The target is a gamma-butyrobetaine hydroxylase-like N-terminal domain-containing protein from a Chloroflexota bacterium.

Target sequence: MAVIEVDIRENGIRLVWSDSEDTMLDHRFLRLSCGCAHCVEELTNKKLLDPDSVPQDIKAEDFLFVGRYAVQFLWSDGHYTGIYPFDILRELSNTNQN

Starting binder sequence: RRRFERLFKFYFKNLRRLIREGGDRGAIRRILRKLKKLLKGSREYRNELRRLARELLRRGDEEIIDEIEELVREFAREQ

Predicted starting complex, target first:
């Protein structure tokens, strides 16, 4: 299952999937879900990212596809090291139902 | 501008990584297009692009080198 389109909007990040499903992820939710080594401890998987350090108005500013398996985002706080595999993005899309 | 600087840093770091790793040529071209758009009418970061072109010369990927040199030339002439 692959992401074929990423559309960054004011109210969220729209993902178009190869099975024709559209999903929407909240900006702050996705930023807080970053799994990079700065945000998550490698050996324990403990969150290192303090939620209060992420602005309430955080926005994705652009994206790049990484290979054929992931998306990398640039965030308005300058964070850019987060690479989100497609399977992780699908799981996040399924859990972002609050 | 801070957004301009964040975008340049994002594109440039990924471009360098892709080139050093022998990454997908399509991905490299897409980043070059984003850089061209970002740098249109601006002289900022010309020296960084020139340093990257020299590094690429040592690696021998002639098509990518040509695209970066063309970008640098266009940037230098669009004053």
């Amino acid at each position: 299952m692959a992401v074929i389109e990423v559309d960054i909007r004011e109210n969220g990040i729209r993902l178009v999937w190869s099975d024709s499903e559209d999903t929407m992820l909240d900006h702050r939710f996705l930023r807080l879900s970053c799994g990079c080594a700065h945000c998550v401890e490698e050996l324990t998987n403990k969150k290192l990212l303090d939620p209060d350090s992420v602005p309430q108005d955080i926005k994705a500013e652009d994206f790049l596809f990484v290979g054929r398996y992931a998306v990398q985002f640039l965030w308005s706080d300058g964070h850019y090291t987060g690479i989100y595999p497609f399977d992780i993005l699908r799981e996040l899309s399924n859990t972002n139902q609050n | 501008r801070r957004r301009f600087e964040r975008l340049f840093k994002f594109y440039f770091k990924n471009l360098r990584r892709l080139i050093r790793e022998g990454g997908d040529r399509g991905a490299i071209r897409r980043i070059l297009r984003k850089l061209k758009k970002l740098l249109k009418g601006s002289r900022e970061y010309r020296n960084e692009l020139r340093r990257l072109a020299r590094e690429l010369l040592r690696r021998g990927d002639e098509e990518i080198i040509d695209e970066i040199e063309e970008l640098v030339r266009e940037f230098a002439r669009e004053q």

All structures and effects on binding described here are computed, and none has been tested experimentally.

The first step swaps binder Lys9 to Val and Gly26 to Arg. Compared with the starting design, the binder shows a large predicted gain in affinity. Val9, in helix 1, rests against target Tyr80 as the lysine did, and position 26, in helix 2, makes no lasting contact either way. Nearby, binder Arg3 gains a hydrogen bond to the backbone of target Glu61, while Leu7 and Lys34 settle against target Asp62. Better seating may explain the gain, though neither swap can be credited alone. This design becomes the template.

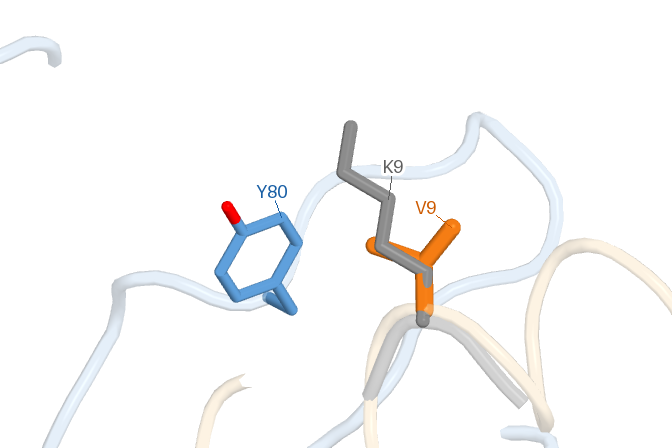
Lys9 to Val beside target Tyr80, with the old side chain gray, the new one orange and target residues blue. Throughout, dashed lines are the polar contacts of just the one model drawn; the text counts only contacts that most of the models share.

Bearing Arg6 to Lys and Asn14 to His, the binder is predicted to bind much less strongly than the template. Arg6 forms a salt bridge with target Glu61 and lies against Leu74, Ser76 and Gly78, while Asn14 touches target Leu64. The variant has no reliable placement. Lysine keeps the charge, so arginine's reach and flat tip may matter, but His14 could also be responsible.

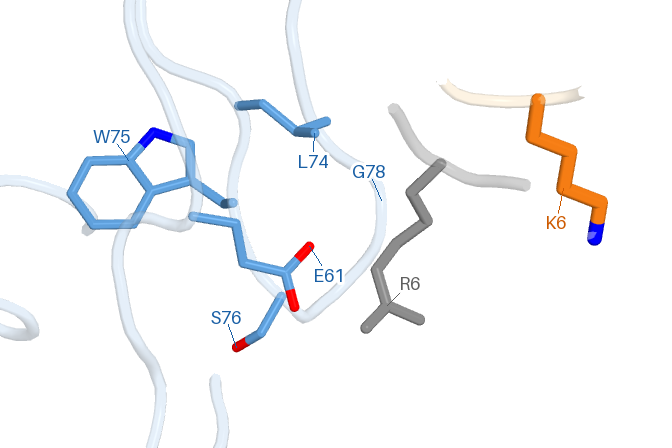
Arg6 to Lys, overlaid on the earlier pose, with target Glu61, Leu74, Trp75, Ser76 and Gly78.

With Arg6 to Gln and Phe10 to Leu, affinity will probably fall sharply. The model cannot settle on a binding arrangement. In the template, the Phe10 ring sits among the target's Asp62, Phe63, Leu64, Gln72, Phe73, Leu74 and Tyr80. Leucine plausibly covers less of this largely hydrophobic patch, and glutamine lacks the charge for a salt bridge.

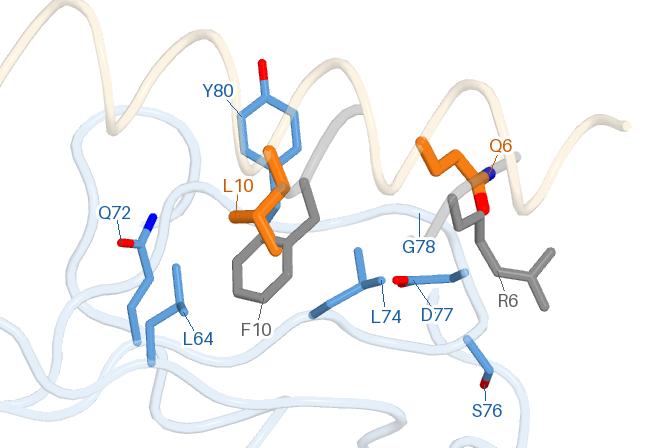
Phe10 to Leu and Arg6 to Gln, with target residues including Leu64, Gln72, Leu74 and Tyr80.

Relative to the template, the binder carrying Arg3 to Asn and Lys34 to Arg shows a large computed loss of affinity. The original residues hold adjacent target acids, Arg3 at the Glu61 backbone and Lys34 in a salt bridge with Asp62. The variant's position is uncertain, so new contacts cannot be read. Asparagine may be too short, or arginine may fit poorly beside target Leu64.

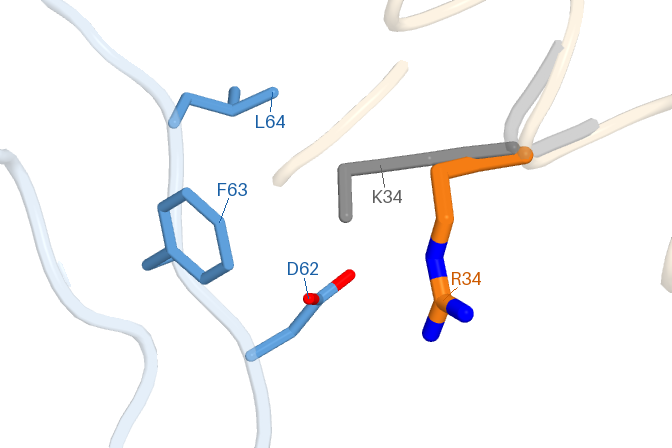
Lys34 to Arg, overlaid on the earlier pose, with target Asp62, Phe63 and Leu64.

Bearing Arg1 to Ser and Ala27 to Asn, the binder is expected to bind more strongly. Position 1 stays clear of the target. Ala27 had no stable contact, but Asn27 reaches from helix 2 to lie against target Phe65 and hydrogen-bond to the Gly67 backbone, a job that suits a small amide. Binder Asp24 also gains a salt bridge with target Arg68, and Arg30 meets target Phe65, while Arg6 leaves target Gly78. The wider interface is the likely benefit. Both swaps join the template.

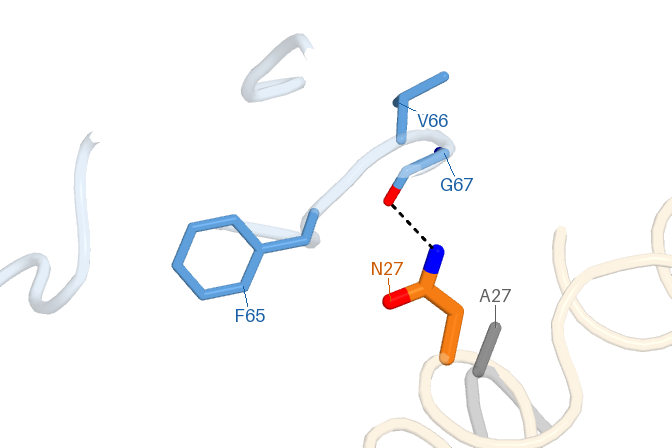
Ala27 to Asn, with target Phe65, Val66 and Gly67.

In the event of Asp24 to Pro and Arg58 to Pro, affinity will probably drop steeply. Pro24, in the loop before helix 2, touches target Gly67 but cannot replace the salt bridge to Arg68. Binder Arg3 also loses its backbone hydrogen bond. Position 58 is away from the interface, though proline there could disturb helix 3.

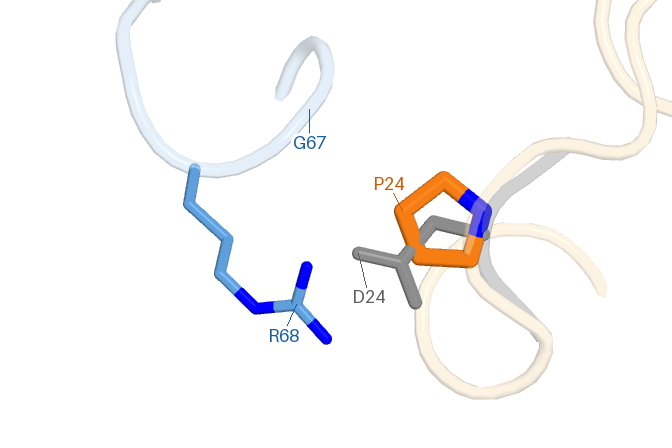
Asp24 to Pro, with target Gly67 and Arg68.

Against the template, the binder carrying Asp24 to Pro and Asp66 to Arg shows a large predicted loss of affinity. Binder position 66, in helix 4, stays off the target. Pro24 only grazes target Gly67, the bridge to Arg68 disappears, and binder Asn27 leaves target Phe65. A new hydrogen bond from binder Lys13 to target Tyr80 apparently cannot compensate.

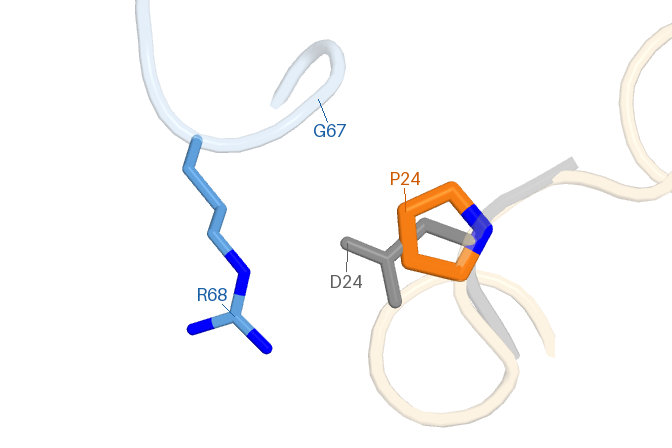
Asp24 to Pro near the target's Gly67 and Arg68.

Bearing Arg59 to Glu and Gln79 to Asn, the binder is modeled as binding far less strongly. Neither position, in helix 3 or at the chain's end, has a lasting target contact before or after. Binder Phe10 and Lys34 lose some contact with target Asp62, and Lys13 gains a hydrogen bond to target Tyr80, but these changes do not readily explain so large a loss.

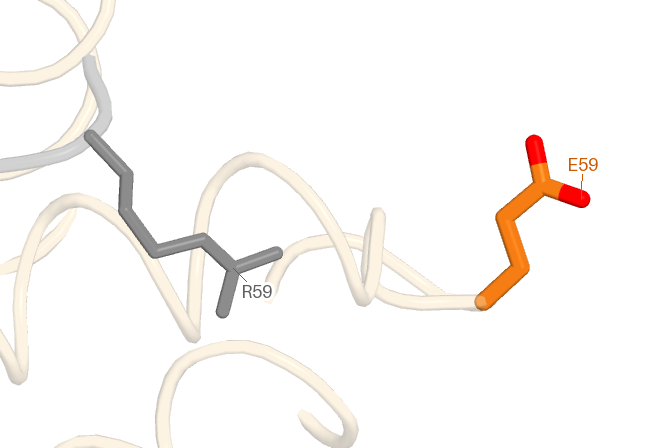
Arg59 to Glu, with the old binder overlaid on the new pose and no target residue near enough to draw.

With Arg3 to Lys and Leu7 to His, affinity is expected to decrease greatly. Lys3 only brushes target Glu61 and loses the backbone hydrogen bond. His7 makes its own hydrogen bond to Glu61 and still touches target Leu74, but gives up Asp62. A polar ring may be a poorer neighbor for Leu74, and positive charge alone seems insufficient at position 3.

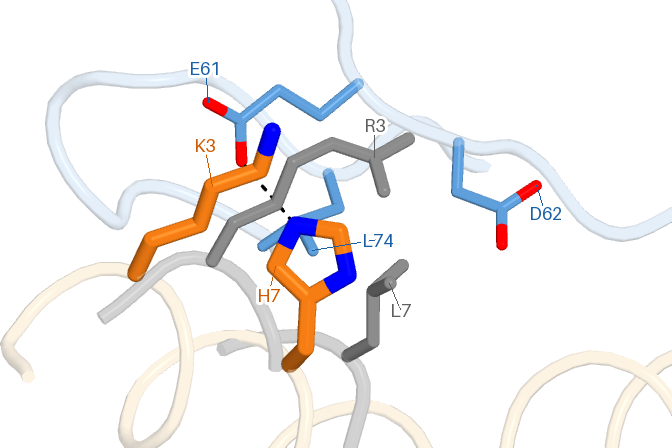
Leu7 to His and Arg3 to Lys, with target Glu61, Asp62 and Leu74.

Compared with the template, the binder carrying Asn14 to Gly and Glu21 to Ala shows a large computed loss of affinity. Gly14 keeps little of asparagine's contact with target Leu64, while Ala21 skims target Gly67 and Arg68, which Glu21 did not steadily touch. The binder shifts, and the salt bridge with target Glu61 passes from Arg6 to Arg3. Glycine may both leave a gap and loosen helix 1.

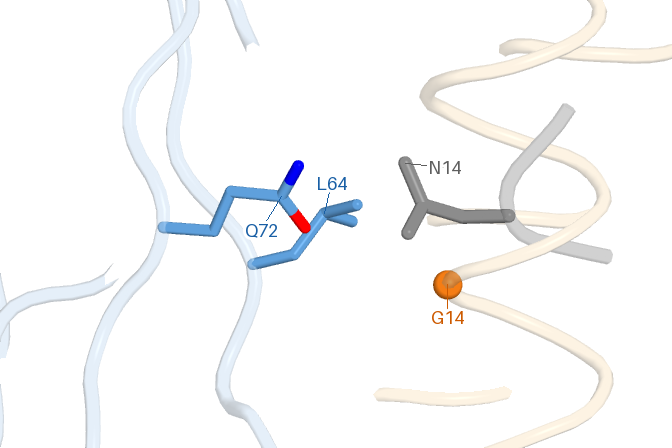
Asn14 to Gly, with target Leu64 and Gln72.

Bearing Lys13 to Ala and Arg58 to Pro, the binder is predicted to bind much more weakly. Ala13 still touches target Tyr80, and Pro58 stays off the interface. Binder Asn14 gains a hydrogen bond to target Gln72, but Arg3's backbone bond and Asp24's salt bridge are lost. Since neither swapped residue made those interactions, an indirect effect is plausible, perhaps from proline distorting helix 3.

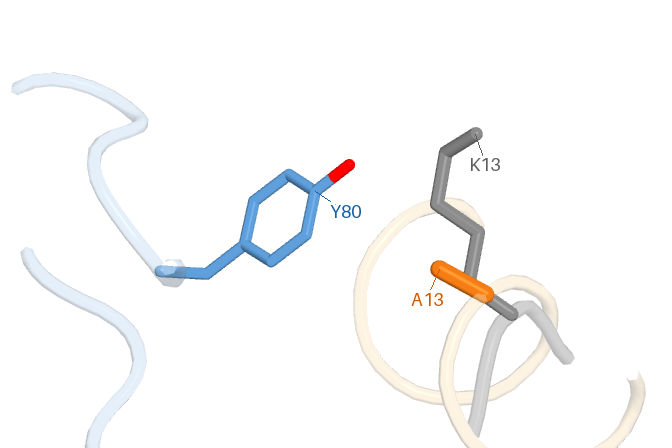
Lys13 to Ala, with target Tyr80.

In the event of Arg2 to Ala and Asp24 to Pro, affinity will probably decline steeply. Position 2 has no regular target contact either way. Pro24 has none either, so the bridge to target Arg68 is gone, and binder Arg3 again loses its backbone bond. Pro24 has now fared poorly with different partners, suggesting that the loop needs aspartate's charge, its backbone freedom or both.

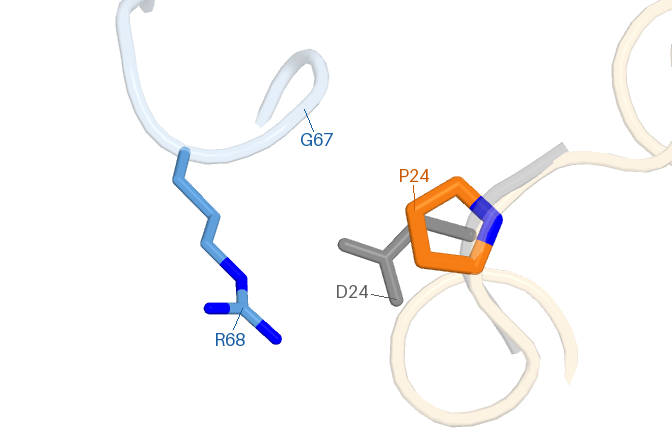
Asp24 to Pro, shown with target Gly67 and Arg68.

Relative to the template, the binder carrying Arg3 to Val and Asn27 to His shows a large predicted loss of affinity. Val3 hardly reaches target Glu61, and its side chain cannot hydrogen-bond. His27 only grazes target Phe65 and Gly67, without asparagine's backbone bond, and binder Arg30 also leaves Phe65. Weakening both ends of the interface probably accounts for the result.

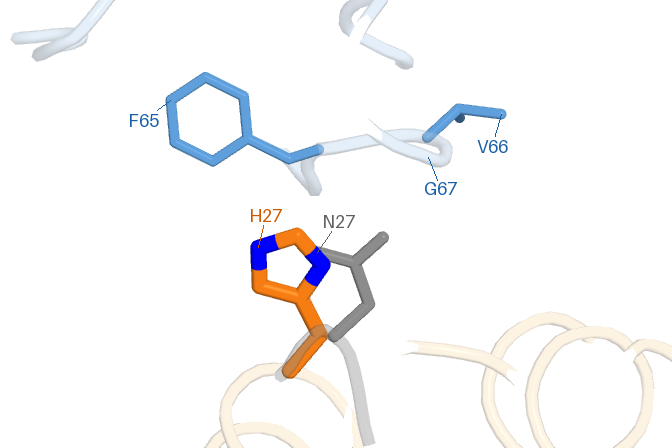
Asn27 to His, with target Phe65, Val66 and Gly67.

Bearing Arg6 to Trp and Leu7 to Lys, the binder is expected to bind far less strongly. No dependable bound structure emerges. Tryptophan cannot form Arg6's salt bridge with target Glu61, and lysine puts a charge where leucine covered target Leu74. Either could unseat helix 1, even with target acids nearby to attract the lysine.

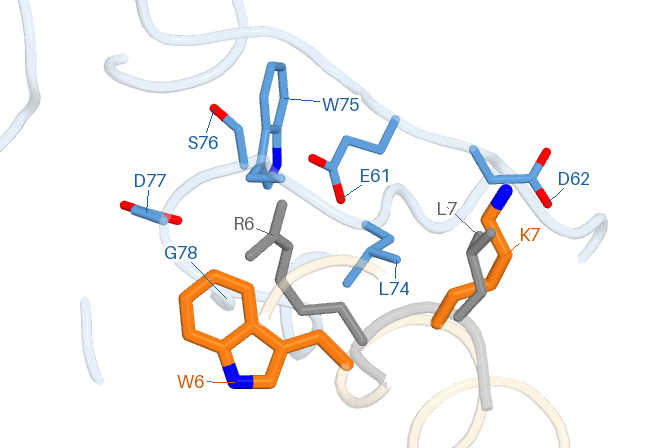
Arg6 to Trp and Leu7 to Lys, overlaid on the earlier pose, with target residues including Glu61, Asp62 and Leu74.

With Arg3 to His and Asn27 to Pro, affinity will probably fall a long way. The modeled placement is again unreliable. The swaps remove the residues that hydrogen-bond to the target backbone at Glu61 and Gly67. Histidine lacks arginine's reach, and proline has no hydrogen-bond donor, which may leave both sites unsatisfied.

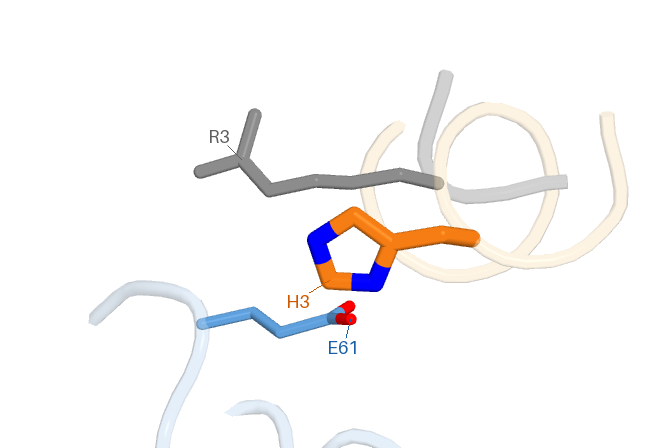
Arg3 to His, overlaid on the earlier pose, with target Glu61.

Against the template, the binder carrying Leu7 to Phe and Arg30 to Ile shows a large computed loss of affinity. Phe7 keeps leucine's contacts with target Asp62 and Leu74 and extends to Glu61, while binder Arg3 loses its hold there, perhaps crowded out by the ring. The shorter Ile30 gives up target Phe65 and only brushes Leu64.

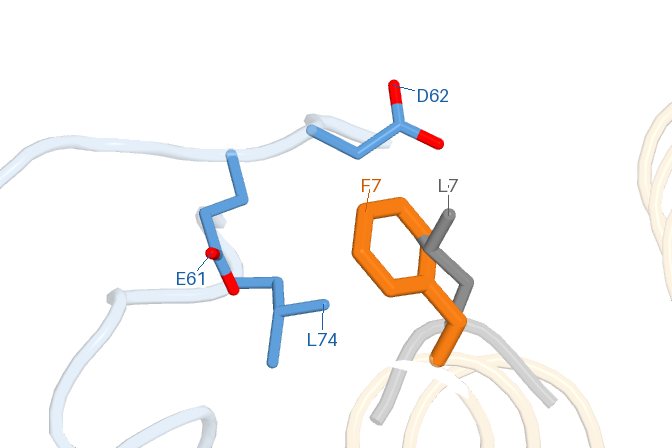
Leu7 to Phe, with target Glu61, Asp62 and Leu74.

Bearing Lys13 to Ala and Ala76 to Val, the binder is predicted to bind less strongly. Ala13 retains contact with target Tyr80, and binder position 76, in helix 4, stays off the target. Binder Arg6 and Val9 even gain contact with target Gly78 and Tyr80, respectively, so the contacts leave the decline unexplained. It is milder than when Ala13 came with Pro58, consistent with an added cost from that proline.

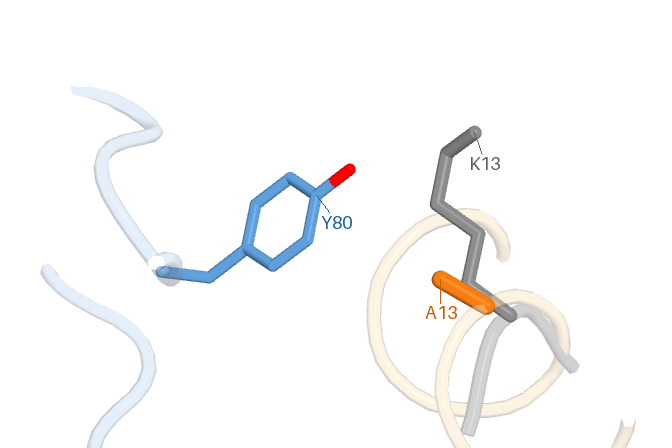
Lys13 to Ala beside the target's Tyr80.

The best design overall is the template carrying Arg1 to Ser, Lys9 to Val, Gly26 to Arg and Ala27 to Asn. Its interface is modeled with confidence, and it is predicted to bind far more strongly than the starting design.

Final binder sequence: SRRFERLFVFYFKNLRRLIREGGDRRNIRRILRKLKKLLKGSREYRNELRRLARELLRRGDEEIIDEIEELVREFAREQ

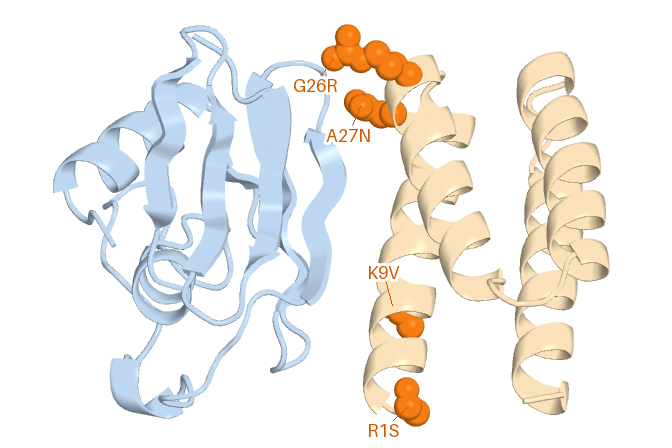
The final complex, with the target pale blue, the binder pale orange and side chains that differ from the start as orange spheres.

Because the swaps came in pairs, the preference at any single position is an inference. At the center, the predictions favor an aromatic Phe10 on the target strands around Leu64, Leu74 and Tyr80, with a medium-sized aliphatic Leu7 beside it. Binder Asn14 and Ile31 cover target Leu64, and Lys13 lies along Tyr80. At the target's acidic Glu61 and Asp62, the favored partners are long basic side chains, specifically Arg3, Arg6 and Lys34, with Tyr11 adding a hydrogen bond to Asp62.

At the other end, the models favor a small amide, Asn27, for the target's Gly67 backbone, a long Arg30 against Phe65, and an acidic Asp24 opposite Arg68. Binder Arg26 also ends up against target Arg68 despite their like charges, and its own contribution is unresolved.

The predictions argue against replacing Arg3 or Arg6, even with lysine, against polar or bulkier residues at 7, and against shrinking 10, 13 or 14. They also disfavor proline at 24, 27 or 58, and show that swaps far from the interface can still be costly.